User: The target is Survivin: MGAEKEENIDTEAELEEFAMHFEANRLDSFKDWPFLEDCSCVPQKLAEAGFYHIPSEQEPDAVRCFMCLKELDGWEPDDDPMSEHKKHAPKCPFIKHWKPEEEYTVTDFIKSIAERQQARVKRIAETKIKEFKQQAEEVRKQMELLA
The starting minibinder is: SELLKQLQKVLIFLVKNFPPKVFKRFIKVLKKNPEDEVQKEILKRVQKVAEKRDKISQEEAKKEIKEIFEEFE

Backbone model:
């Protein structure tokens, strides 16, 4: 039964990430963003480029794409979010086939859901493989110590 | 149609997992570019469910959405 509490926390995070399919929700995520006037990297432009705000104490300007999950930080006032997204994640389906949200159809939205889910599953699998390799190495080290 | 089945699944998922404000926002965007008259009518009726979403239970909202789609099968 202990897994239900952790599942609920993960589910809330997953639902918050799913809500980022829509630009208005991405825009709403920006809190205390440092670049406002006379800048290219403003929240509206970041949201249009697929980013939402994921600030931390170490990286207060960190953002993540809702589709490809690419994280960027270290923004400068003259950075163009769309150009930075294309440069750092050129294979992202969102940026590769970018169009204004005003032009989205139900078909586009359903395809977007499937593409995001594929990216998410891929990252989860990669994380579990890395953890498995780390755990196997730790067990091997422990066995060497007991020998 | 396969698209309508997928749309129904997505709408049920949205009702189940998101507060009314987020559900209303999703429906508003989806309505902007209907792809045919059937989809347009479905989304028009779903919008009415969204408008009263705060006043009905999750189960009632899911039931109404299923009834809407059954009419077009």
């Amino acid at each position: 039964m202990g897994a239900e509490k952790e599942e609920n926390i993960d589910t809330e995070a997953e639902l918050e990430e799913f809500a980022m399919h829509f630009e208005a929700n991405r825009l709403d995520s920006f809190k205390d963003w440092p670049f406002l006037e006379d800048c290219s990297c403003v929240p509206q432009k970041l949201a249009e480029a697929g980013f939402y705000h994921i600030p931390s104490e170490q990286e207060p300007d960190a953002v993540r794409c809702f589709m490809c999950l690419k994280e960027l930080d270290g923004w400068e006032p003259d950075d163009d979010p769309m150009s930075e997204h294309k440069k750092h994640a050129p294979k992202c389906p969102f940026i590769k086939h970018w169009k204004p949200e005003e032009e989205y159809t139900v078909t586009d939205f359903i395809k977007s859901i499937a593409e995001r889910q594929q990216a998410r599953v891929k990252r989860i699998a990669e994380t579990k493989i890395k953890e498995f390799k780390q755990q196997a190495e730790e067990v091997r080290k422990q066995m060497e110590l007991l020998a | 149609s396969e698209l309508l089945k997928q749309l129904q699944k997505v709408l049920i998922f949205l009702v189940k997992n998101f507060p009314p404000k987020v559900f209303k926002r999703f429906i508003k965007v989806l309505k902007k570019n209907p792809e045919d008259e059937v989809q347009k009518e479905i989304l028009k009726r779903v919008q009415k469910v969204a408008e009263k979403r705060d006043k009905i239970s999750q189960e009632e909202a899911k039931k109404e959405i299923k009834e809407i789609f059954e009419e077009f099968e």
Where do they meet?

Model: On a mostly helical surface, where Survivin's L15, F18, F22, V106, F109, I110 and I113 offer hydrophobic contacts, and its N25, D28, E102 and T107 polar ones. All structures and binding effects here are computed predictions, not experimental results.

User: What do the binder substitutions L3->M, N33->D and E35->S do? L3 grazes the target, while loop residues N33 and E35 hydrogen-bond to its backbone between E102 and T107.

Model: Predicted binding is much weaker, so the start remains the baseline. No reliable pose emerges; disrupted loop hydrogen bonds are a possible cause.

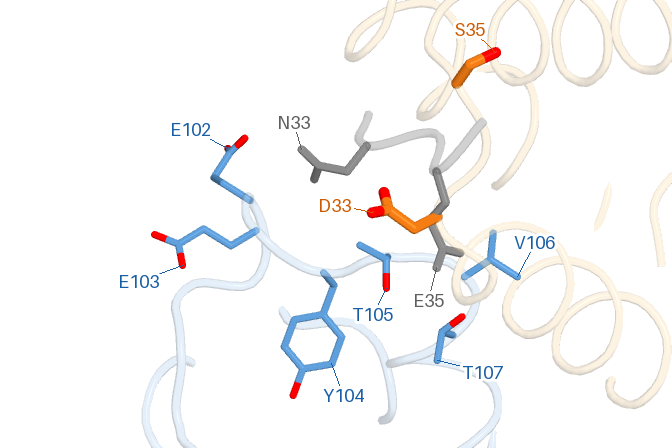
N33->D and E35->S overlaid on the earlier pose near target E102 to T107, with old side chains gray, new ones orange and target residues blue. Each close-up shows one of several predicted models, with close polar atoms joined by dashes; the description keeps to bonds found in a majority of the models.

User: And F18->M with F26->M? Both binder rings contact target F18 and A19, and F26 also reaches target F22 and F109.

Model: This variant is predicted to bind more strongly and becomes the baseline. The methionines keep those contacts except F109, so flexible hydrophobic chains may fit better.

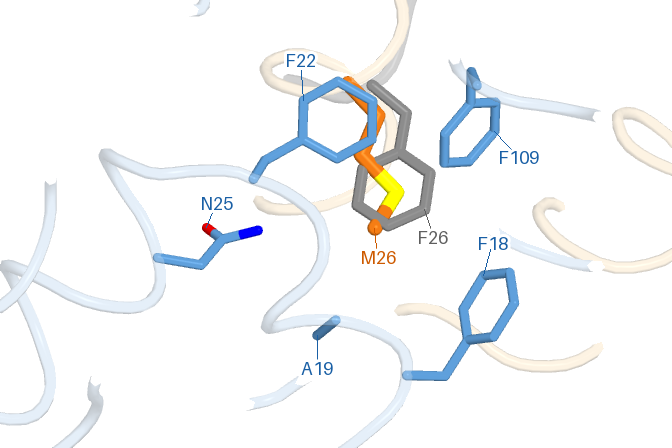
F26->M beside target F18, A19, F22 and F109.

User: What about V10->L, E35->Q and Q39->V? V10 meets target F109 and I113, E35 bonds to target V106 and T107, and Q39 rests on that V106.

Model: Modelled binding weakens. L10 keeps target I113, but V39 only brushes target V106 and Q35 loses the backbone hydrogen bonds, which plausibly loosens the loop.

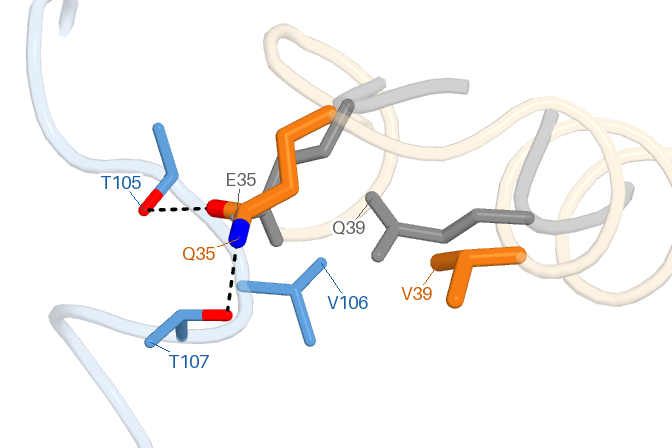
E35->Q and Q39->V near target T105, V106 and T107.

User: How about L3->F and N17->D? L3 skims target V106, T107 and I110; N17 lies against target L15.

Model: Binding is predicted to be far weaker. F3 settles onto all three, but D17 nearly leaves target L15 and binder E35 loses a backbone bond. Carboxylate may be unwelcome beside that leucine.

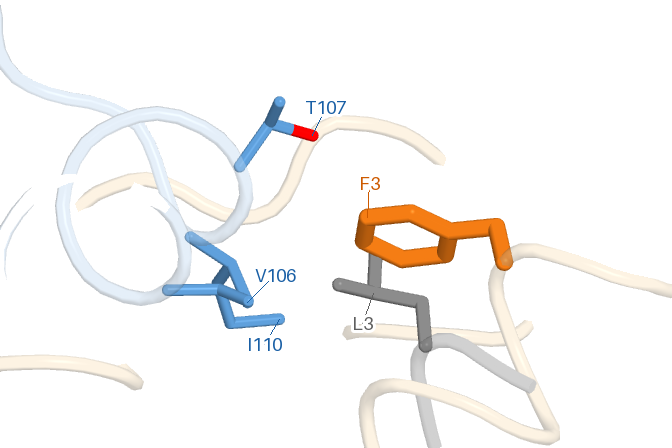
L3->F beside target V106, T107 and I110.

User: And L3->I, Y14 from L14->Y, and E35->D? L3 is peripheral, L14 contacts target F18, and E35 bonds to target V106 and T107.

Model: Predicted binding strengthens, and all three join the baseline. Y14 hydrogen-bonds to the target's F18 backbone and reaches its F22 and I113, D35 holds target T107, and I3 stays marginal. Tyrosine's added contacts may help, though its contribution isn't isolated.

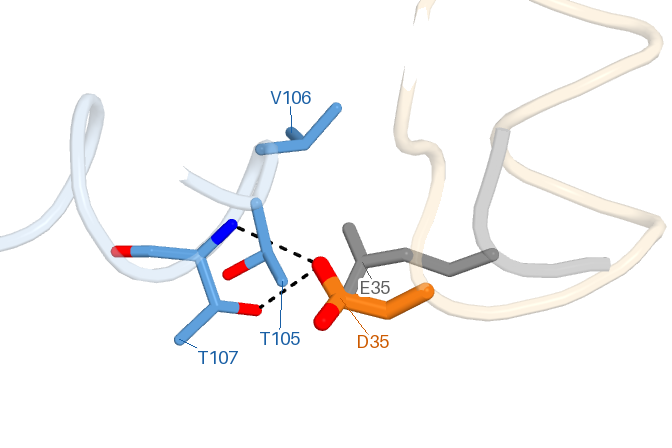
E35->D beside target T105, V106 and T107.

User: What of V10->L with K63->E? V10 sits on target I110 and I113; K63 has no lasting target contact.

Model: The pair weakens computed binding. L10 trades target I110 for F18, and binder K21 loses a salt bridge to target D28. Either substitution could be responsible.

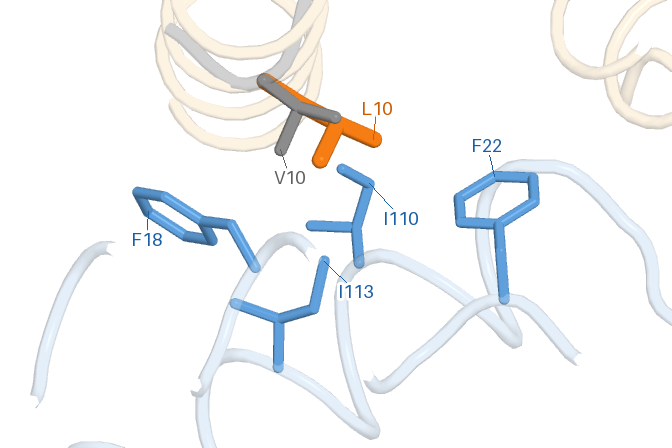
V10->L near target F18, I110 and I113, with the old binder overlaid on the new pose.

User: And F13->I, N33->H and P34->L? F13 contacts target L15, F18 and Q117, N33 bonds to the target backbone, and P34 grazes target V106.

Model: Much weaker binding is predicted, with no dependable pose. Histidine may not reproduce asparagine's hydrogen bonds, though losing the aromatic ring or rigid proline could also matter.

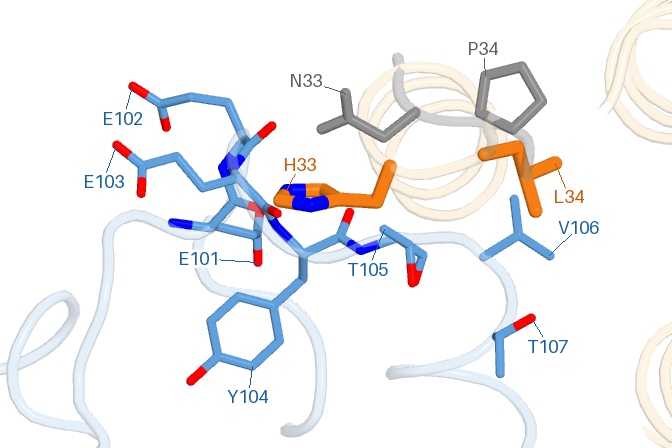
N33->H and P34->L overlaid on the earlier pose near target E101 to T107.

User: What about I3->L, Y14->F and P34->S? I3 and P34 make glancing contacts, while Y14 bonds to the target's F18 backbone.

Model: Modelled binding is far weaker. L3 meets target I110, S34 stays marginal, and F14 contacts target F18 and F109. The missing hydroxyl probably contributes, as may binder N33's lost bond to target E102.

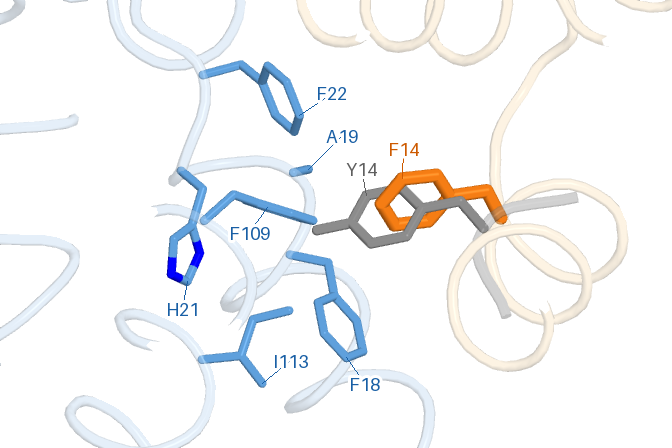
Y14->F among target F18, F22, F109 and I113.

User: And K21->H with V22->Y? K21 forms a salt bridge with target D28; V22 touches target A19.

Model: The prediction is weaker binding. Y22 adds target N25, but H21 disengages and binder Y14 loses its backbone bond. Mostly neutral histidine is probably a poorer partner for aspartate.

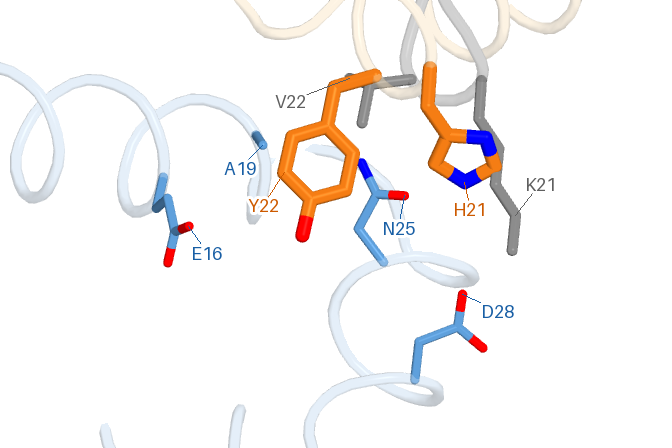
K21->H and V22->Y near target A19, N25 and D28.

User: How do R25->N and M26->F fare? R25 touches target A24, hydrogen-bonds to target N25 and pairs with target D28; M26 contacts target F22.

Model: They make predicted binding much weaker. The asparagine finds no stable partner, F26 only skims target F22, and the pose shifts. Losing arginine's reach and charge is a likely factor.

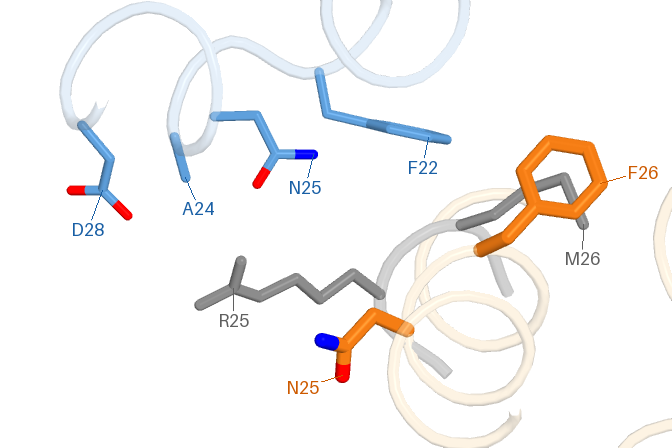
R25->N and M26->F near target F22, A24, N25 and D28.

User: Suppose R25->N comes with V22->M instead, changing the residues on target D28 and A19, respectively?

Model: Computed binding is again far weaker. M22 adds target N25, but binder position 25 detaches and Y14 loses its backbone bond. The shared arginine loss looks the likelier cause.

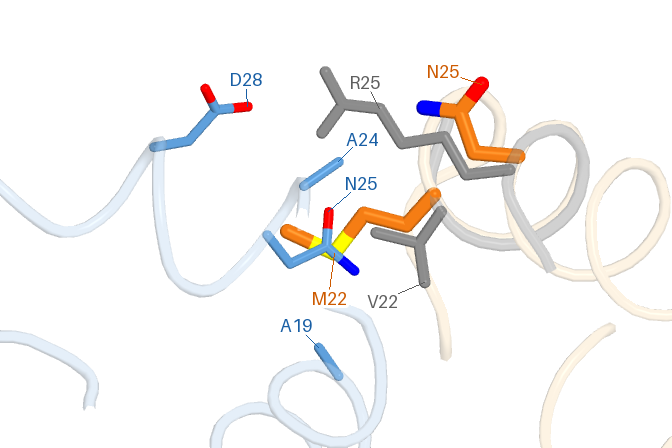
R25->N and V22->M near target A19, A24, N25 and D28.

User: And Q6->Y, R25->S and K32->H? R25 bridges to target D28, while Q6 and K32 lightly touch target I110 and E102, respectively.

Model: This variant is expected to bind much more weakly. Y6 rests on target I110, but neither S25 nor H32 holds a contact. Both salt bridges to target D28 disappear, which may explain it.

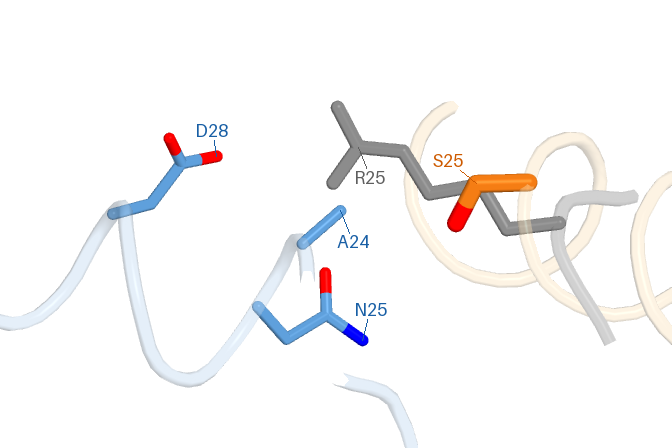
R25->S beside target A24, N25 and D28.

User: What about Q6->L and L43->R? Q6 grazes target I110, K111 and A114, and L43 brushes target V106.

Model: Predicted binding is far weaker, and no trustworthy pose shows why. Arginine might disturb hydrophobic packing around binder helix 3.

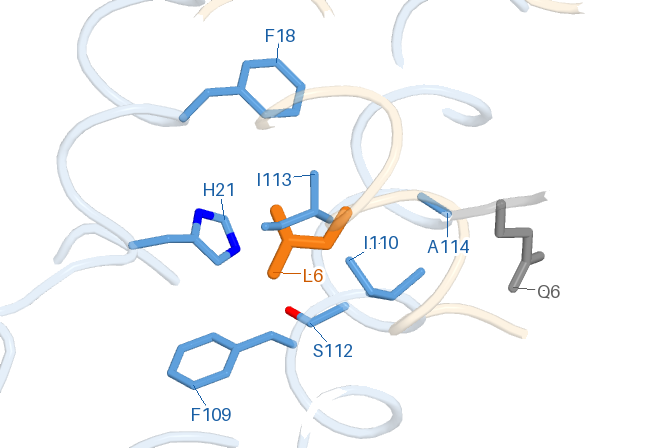
Q6->L overlaid on the earlier pose near target I110, I113 and A114.

User: And V10->A with R25->M? V10 contacts target I110 and I113; R25 engages target A24, N25 and D28.

Model: Modelled binding comes out much weaker. A10 hardly reaches either isoleucine, and M25 touches target F22 and N25 without polar bonds. Lost bulk and lost charge could both count.

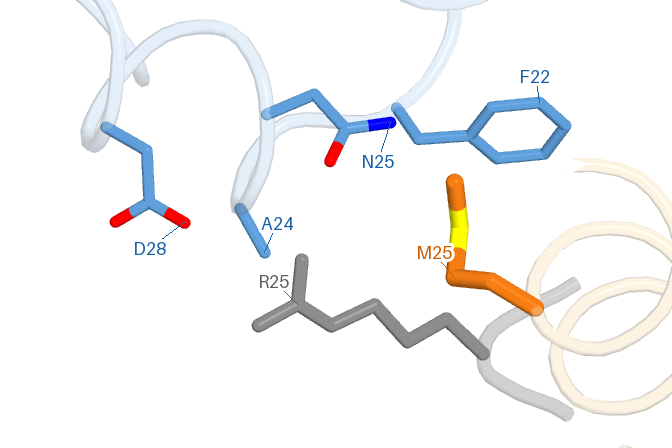
R25->M near target F22, N25 and D28.

User: What do F13->M, Y14->F and K32->R do? F13 contacts target L15, F18 and Q117, Y14 bonds to the target backbone, and K32 skims target E102.

Model: They weaken predicted binding. R32 gains a salt bridge to target E101, but M13 keeps only target F18 and F14 lacks the hydrogen bond. Those losses seem to outweigh the gain.

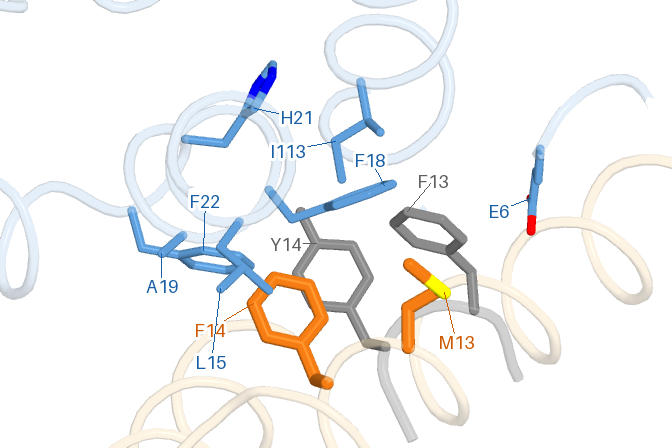
F13->M and Y14->F near target L15, F18 and F22.

User: And V10->L with D54->E? V10 lies on target I110 and I113; D54 makes no persistent target contact.

Model: Stronger binding is predicted, making this the baseline. L10 contacts target I113, binder Q6 takes up target I110, and binder N33 adds packing against target Y104. Leucine also appears in two variants with weaker predicted binding, and E54 has no steady target partner, so the contacts don't explain the gain.

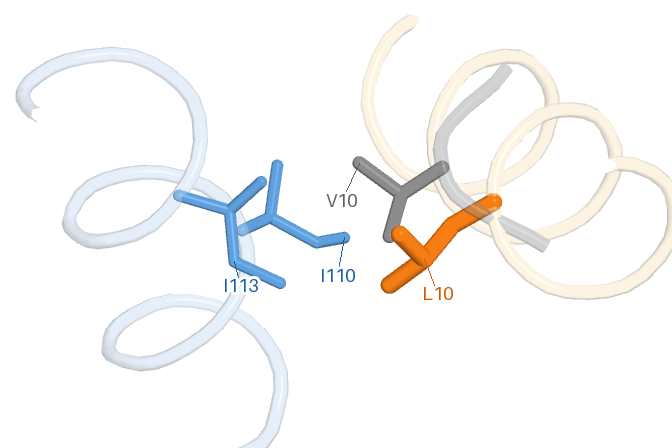
V10->L beside target I110 and I113.

User: Which design is best overall?

Model: This one: SEILKQLQKLLIFYVKNMPPKVFKRMIKVLKKNPDDEVQKEILKRVQKVAEKREKISQEEAKKEIKEIFEEFE
It carries L3->I, V10->L, L14->Y, F18->M, F26->M, E35->D and D54->E. Its predicted binding is much stronger than the start's, with a confidently modelled interface.

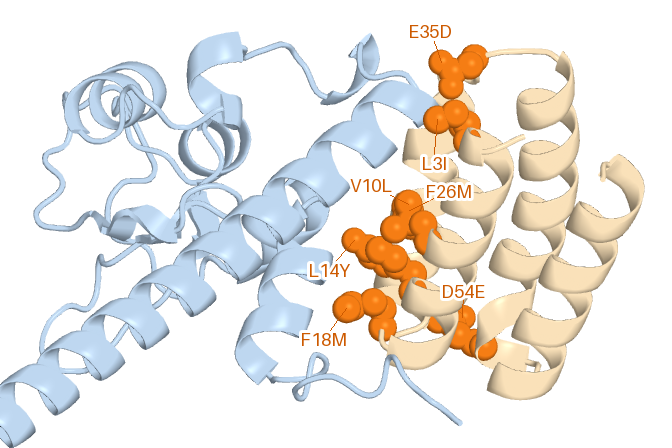
The final complex, with Survivin pale blue, the binder pale orange and substituted side chains as orange spheres.

User: What does this target want from a binder?

Model: The predictions favor hydrophobic packing flanked by polar anchors. Binder F13, Y14, M18 and M26 cover the target's L15, F18, A19 and F22, with tyrosine adding a backbone hydrogen bond. Binder L7, V29, L30 and a leucine or valine at position 10 cover the target's V106, F109 and I113. Long, positive K21 and R25 pair with target D28, while short, polar N33 and D35 bond to the target backbone between E102 and T107.

They disfavor replacing the binder's R25, N33 or F13, removing Y14's hydroxyl, or putting charge at positions 17 and 43. Because the substitutions come in groups, each of these single-position preferences is an inference.